# Side-chain replacements in an antibody Fv against an ArsR family regulator

The site on this ArsR family transcriptional regulator from Mycobacteriales posed a problem of mixed chemistry. Acidic and basic side chains lay among aromatic and aliphatic ones, across helices, strands and loops. A binder had to cover nonpolar surface without leaving charged groups cut off from both water and a partner.

Target sequence: MSGREELLDLADRWAGLFKLLGDPTRLRLLAVMHHRAPGTATVTDLAEATGVRVATASAALRAMEAAGVVSGERVGREVRYTLDNSRIHDVLHHVGFSHDSYSHESLD

Starting antibody Fv: VH: QVQLQQSGPRLVRPSQTLSLTCAISGDSVSNKNVFWSWIRQSPSRGLEWLGRTYVRVPTYNKYAVSVESRITVNPDTSRNQFTLQLNSVTPEDTALYYCARGIHIKGGDEVMKYWGQGTLVTVSS VL: QSALTQPASVSGSPGQSITISCTGTSSNVGWLYYVHWYQQHPDKAPKVLLYEDSKRPSGVSSRFSGSKSGNTASLTISGLQAEDQADYHCQSNARGRRAVFGGGTKLTVL

All structures and binding effects described here were computed, and none was measured experimentally. The prefixes H: and L: mark the binder's heavy and light chains, while target residues have no prefix. Numbering is sequential along each chain. Each mutant was compared with its parent sequence, the best design up to that point.

## L:tryptophan 31 to arginine and L:arginine 97 to tyrosine

When these replacements were introduced together, the predicted verdict for binding was severe impairment. In the parent sequence, L:Trp31 of CDR-L1 lay against Arg13 and Trp14, with a backbone hydrogen bond to Arg87, while L:Arg97 of CDR-L3 rested on Thr82 and Asp84. The mutant could not be placed reliably on the target. Exchanging an aromatic ring for a positive charge near Arg13 may have been costly, but neither replacement was tested alone. Both were dropped.

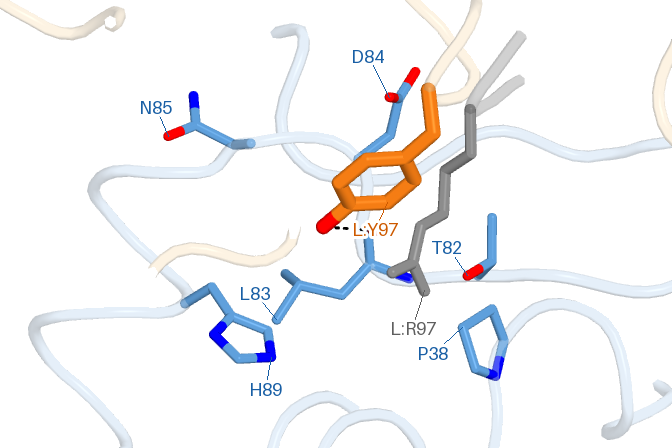
L:arginine 97 to tyrosine near Thr82 and Asp84, with the old side chain gray, the new one orange and target residues blue. Each close-up shows one of several predicted models, with close polar atoms joined by dashes; the text follows the consensus of the predictions, so the two can differ.

## H:glycine 107 to tyrosine and L:tyrosine 51 to asparagine

Carrying this pair, the binder was predicted to bind the target more readily. H:Gly107 of CDR-H3 had only grazed Ser86, His89 and Asp90, whereas the tyrosine packed against Ala37, Pro38 and His89. Its neighbour H:Lys106 gained a salt bridge to Asp90. In the framework, L:Asn51 kept the contact with Leu107 but lost the hydrogen bond to Asp108. The new ring plausibly filled empty space, although either replacement could have supplied the gain. Both entered the parent sequence.

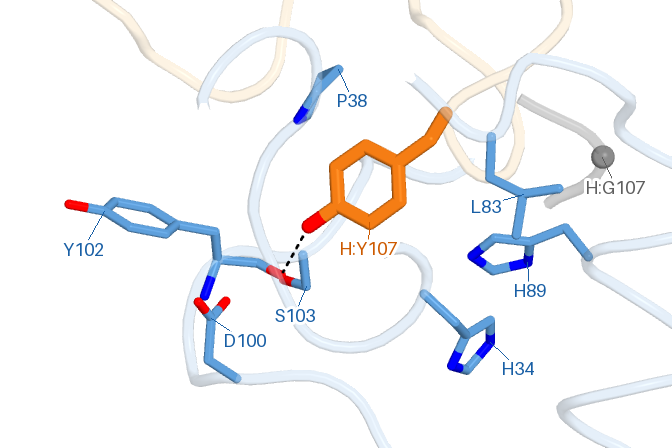
H:glycine 107 to tyrosine near Pro38, His89 and Tyr102, with the old binder laid onto the new pose.

## H:arginine 101 to asparagine

Once asparagine was introduced, the modelled binder became neither tighter nor weaker. This CDR-H3 arginine had formed a salt bridge with Glu105, and the shorter, neutral amide found no lasting partner. The bridge may have been worth little beyond the cost of taking its charges out of water. The arginine stayed.

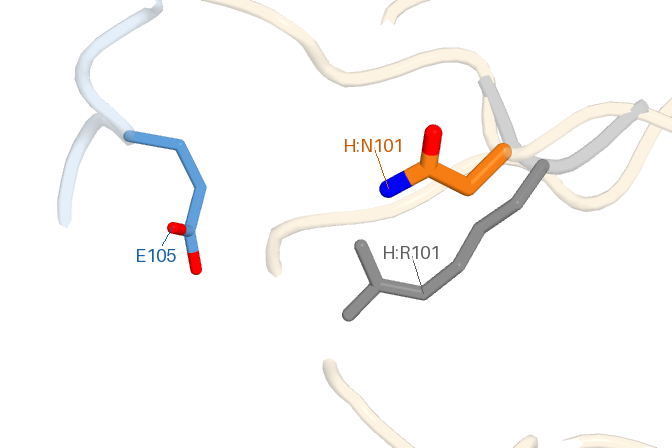
H:arginine 101 to asparagine beside Glu105.

## H:lysine 106 to arginine and L:arginine 97 to tyrosine

With both replacements in place, the computed verdict was impaired binding. H:Arg106 preserved the salt bridge from CDR-H3 to Asp90 but leaned on Ser86 in place of His89. L:Tyr97 kept the contacts with Pro38 and Asp84, adding Thr82 and a hydrogen bond to the Leu83 backbone. These contacts did not explain the loss. L:Tyr97 had now appeared in two unsuccessful pairs, which made it suspect without isolating its effect. Neither replacement was kept.

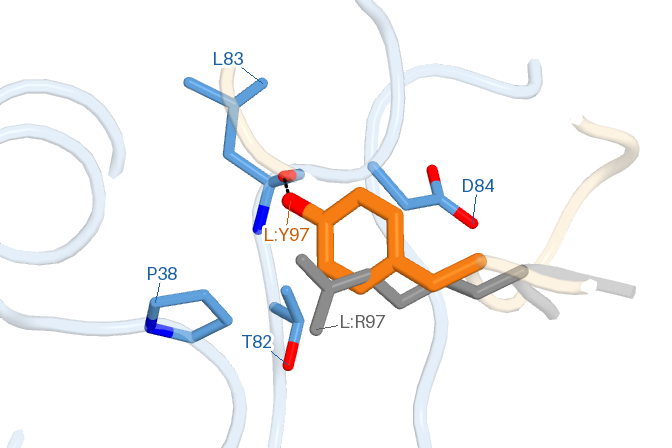
L:arginine 97 to tyrosine among Pro38, Thr82, Leu83 and Asp84.

## H:valine 111 to threonine

Given threonine at this CDR-H3 position, the binder was expected to bind much as before. Both side chains touched Leu107. Threonine has valine's branched shape with a hydroxyl in place of a methyl, which probably let it occupy the same space. The parent sequence was unchanged.

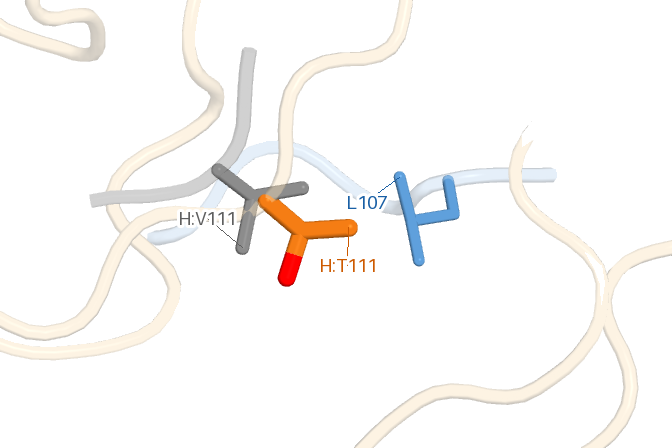
H:valine 111 to threonine beside Leu107.

## H:tyrosine 60 to arginine

Once arginine took this place in CDR-H2, predicted binding was essentially unchanged. The tyrosine had packed against Glu73 and hydrogen-bonded to it. Despite its complementary charge, the arginine bonded to the Gly39 backbone instead. The exchange of polar contacts appeared roughly even, and the tyrosine was retained.

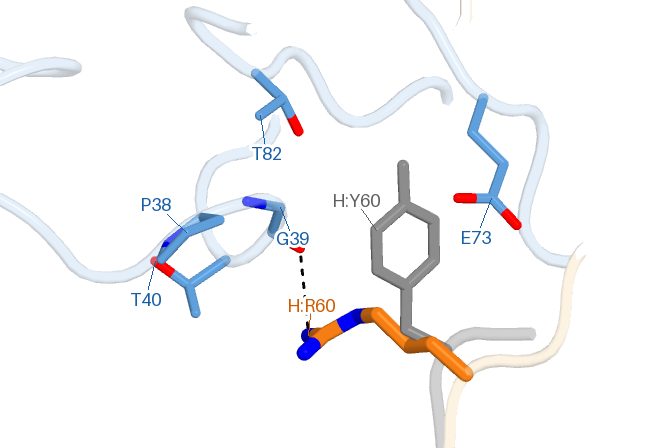
H:tyrosine 60 to arginine near Gly39 and Glu73.

## L:leucine 32 to glutamate

When glutamate was introduced here, the prediction was a large loss of binding. The CDR-L1 leucine had nestled against Trp14, Leu17 and Ile88, with its backbone bonded to Asn85. Glutamate gave up those contacts and lay against Arg87, which L:Tyr34 ceased to touch. A carboxylate is expensive to bury among nonpolar side chains, so the likely cause was the loss of a well-matched hydrophobic patch. The leucine stayed.

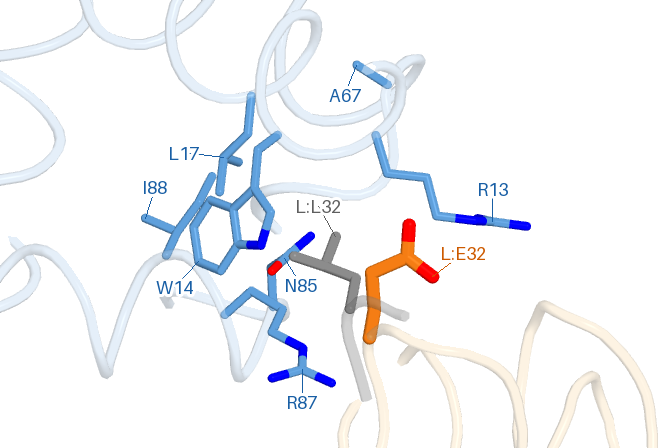
L:leucine 32 to glutamate among Trp14, Leu17, Arg87 and Ile88.

## H:lysine 32 to leucine

With leucine at this CDR-H1 position, the binder was predicted to engage the target about as readily as before. The lysine had no persistent contact, and the leucine merely brushed Tyr102, apparently burying too little surface to matter. It was not carried forward.

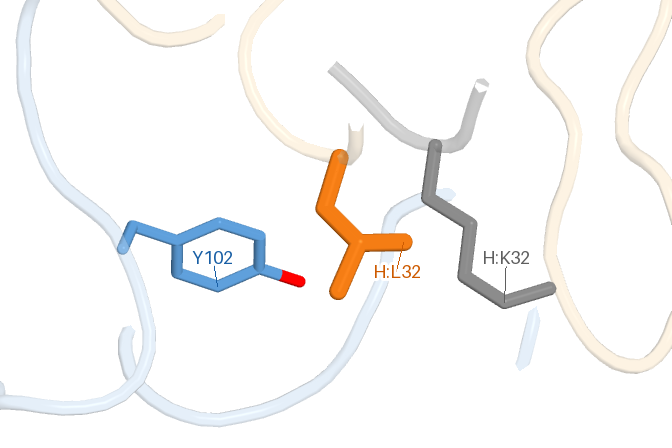
H:lysine 32 to leucine near Tyr102.

## H:lysine 32 to glutamate

Once the same lysine became glutamate, the computed affinity was neither clearly higher nor lower. Glutamate also made only glancing contact with Tyr102. Positive, nonpolar and negative side chains had all fared alike, suggesting a position outside the working interface. The parent sequence kept its lysine.

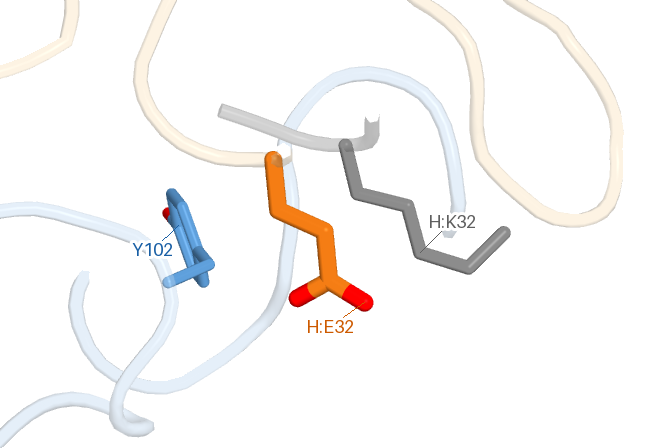
H:lysine 32 to glutamate near Tyr102.

## H:arginine 101 to serine

When serine was introduced, the modelled verdict for binding was no appreciable change. Like asparagine, it gave up the Glu105 salt bridge and made no stable contact of its own. This strengthened the inference that the bridge was dispensable, but offered no gain to carry forward.

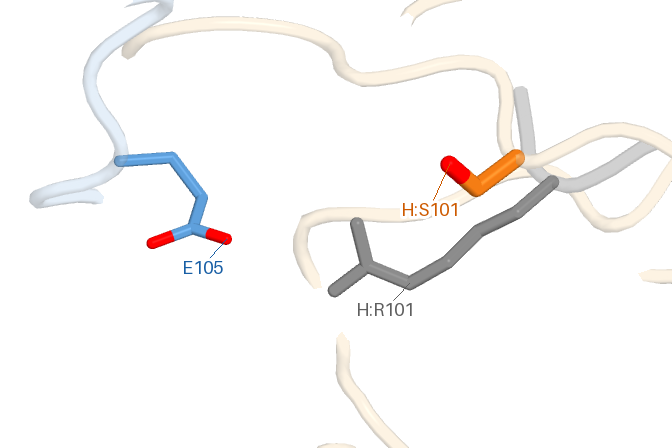
H:arginine 101 to serine beside Glu105.

## L:arginine 95 to methionine

Bearing methionine here in CDR-L3, the binder was expected to bind about as before. The arginine had hydrogen-bonded to the backbones of Glu65 and Ala66 and rested on Gly68. Methionine, which has no side-chain donor, held none of these contacts. L:Arg97 gained a salt bridge to Asp84, possibly compensating. The replacement was not adopted.

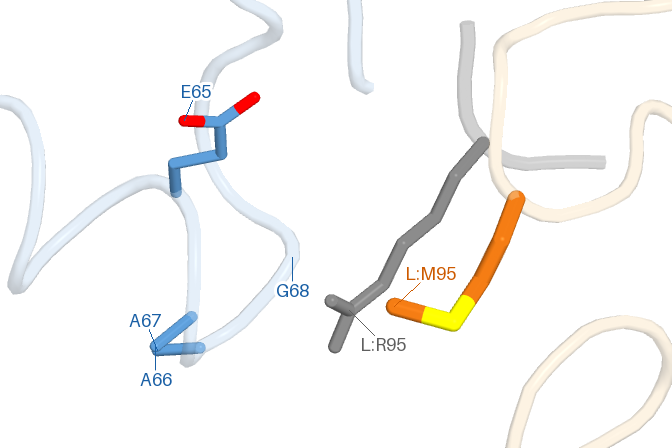
L:arginine 95 to methionine near Glu65, Ala66 and Gly68.

## H:histidine 104 to aspartate

Once aspartate was introduced in CDR-H3, the Fv became a tighter binder in the prediction. In the parent sequence, H:His104 only skimmed the target's His104, whereas H:Asp104 bonded to it through the binder's backbone. Elsewhere, H:Arg56 met Tyr102, H:Val57 met Pro38 and the H:Lys106 backbone bonded to Ser86, while H:Asp109 lost its bonds to that serine.

The carboxylate formed no salt bridge with the target, so the benefit may have come from a resettling of the loops. This mutant became the parent sequence.

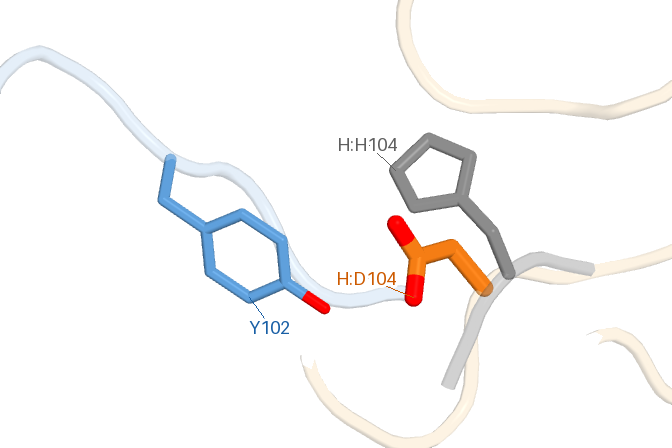
H:histidine 104 to aspartate near Tyr102, with the old binder laid onto the new pose.

## H:valine 57 to leucine and H:tyrosine 107 to threonine

When these two were introduced, the predicted verdict for binding was impairment. In CDR-H2, leucine kept the Pro38 contact and also reached Gly39. H:Tyr107 had by then settled among His34, Ser86, His89, Asp90, His99 and Tyr102, with backbone bonds to Ser86 and Tyr102. Threonine retained only His89. Loss of the broad ring was the likelier cause, although a contribution from the leucine could not be excluded. Both replacements were discarded.

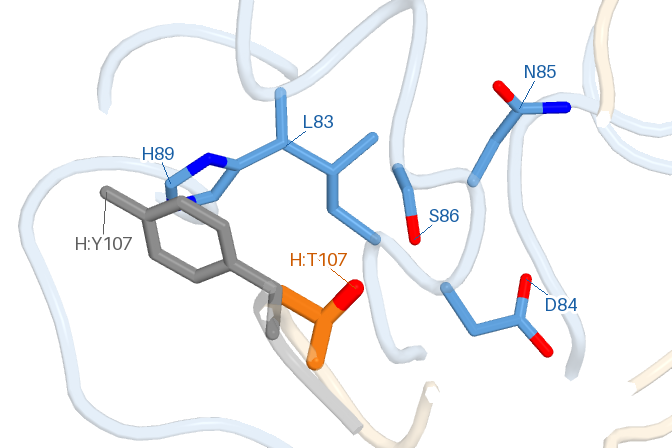
H:tyrosine 107 to threonine near Ser86 and His89, with the old binder laid onto the new pose.

## H:glycine 108 to tyrosine

With tyrosine at this CDR-H3 position, the binder was modelled as binding more readily. Glycine had scarcely reached Ser86 and Tyr102. The new side chain packed against Pro38, His89 and Tyr102 and hydrogen-bonded to His99. H:Asp104 also exchanged its bond to His104 for a backbone pairing with Glu105. Tyrosine probably suited this spot by offering both a flat face to the target's rings and a hydroxyl for polar bonding. It joined the parent sequence.

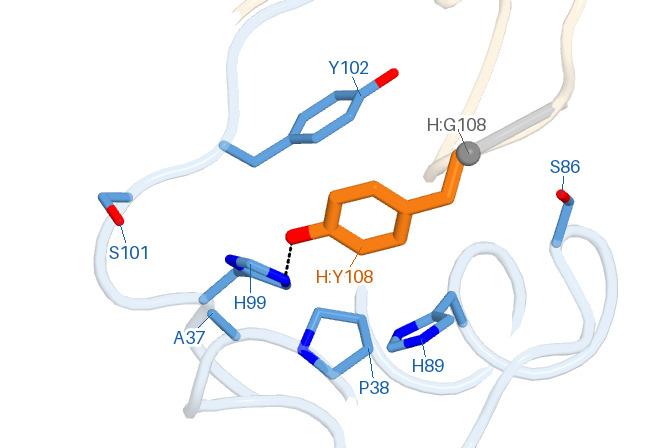
H:glycine 108 to tyrosine among Pro38, His89, His99 and Tyr102.

## L:asparagine 51 to tyrosine

Once the original framework tyrosine was restored, the Fv was predicted to be a far weaker binder. Both residues touched Leu107, and the tyrosine did not recover its early bond to Asp108. Farther away, H:Asp104 lost its pairing with Glu105, H:Arg56 its bond to the Ser101 backbone, and H:Val57 its contact with Pro38, although other contacts formed. The bulkier ring may have shifted how the target's C-terminal segment sat, but the local contacts did not explain so large a loss. Asparagine was retained.

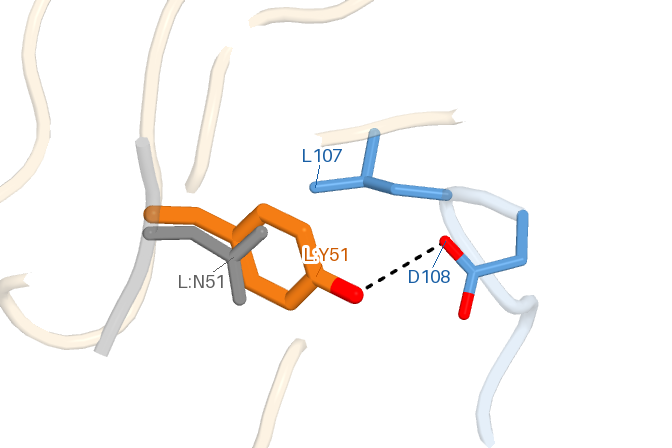
L:asparagine 51 to tyrosine beside Leu107 and Asp108.

## The resulting design

The best design carried H:histidine 104 to aspartate, H:glycine 107 to tyrosine, H:glycine 108 to tyrosine and L:tyrosine 51 to asparagine. Its predicted binding was far better than that of the starting Fv, and its interface was modelled with confidence.

Final sequence: VH: QVQLQQSGPRLVRPSQTLSLTCAISGDSVSNKNVFWSWIRQSPSRGLEWLGRTYVRVPTYNKYAVSVESRITVNPDTSRNQFTLQLNSVTPEDTALYYCARGIDIKYYDEVMKYWGQGTLVTVSS VL: QSALTQPASVSGSPGQSITISCTGTSSNVGWLYYVHWYQQHPDKAPKVLLNEDSKRPSGVSSRFSGSKSGNTASLTISGLQAEDQADYHCQSNARGRRAVFGGGTKLTVL

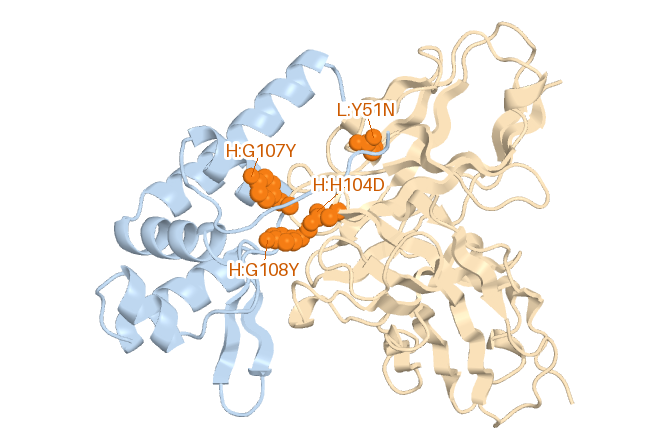
The final complex, with the target pale blue, the binder pale orange and side chains that differ from the start as orange spheres.

## What this target wanted from a binder

The predictions favored aromatic side chains in CDR-H3, facing the surface around Pro38, His89, His99 and Tyr102. The evidence was direct for H:Tyr108, while support for H:Tyr107 came from paired replacements and its extensive packing. They also favored aspartate over histidine at H:104 and, in the final background, strongly preferred asparagine to tyrosine at L:51, beside Leu107. Aromatic bulk therefore helped only in particular places.

In CDR-L1, the predictions favored nonpolar cover for the patch around Trp14, Leu17 and Ile88, supplied by L:Leu32 and probably L:Trp31. The changes to avoid were a negative charge at L:32 and tyrosine at L:51. Arginine at L:31, tyrosine at L:97 and threonine at H:107 warranted caution, as did H:Arg106 and H:Leu57, though each was seen only in a pair.

Salt bridges from H:Lys106 to Asp90 and from L:Arg97 to Glu73 and Asp84 were present in the final model, but their worth was never isolated. The replacements tried at H:32, H:60, H:101, H:111 and L:95 left predicted binding about the same, even where a salt bridge or hydrogen bond disappeared. The predictions favored treating those positions as adjustable while preserving the CDR-H3 rings, the hydrophobic CDR-L1 pair and the asparagine at L:51.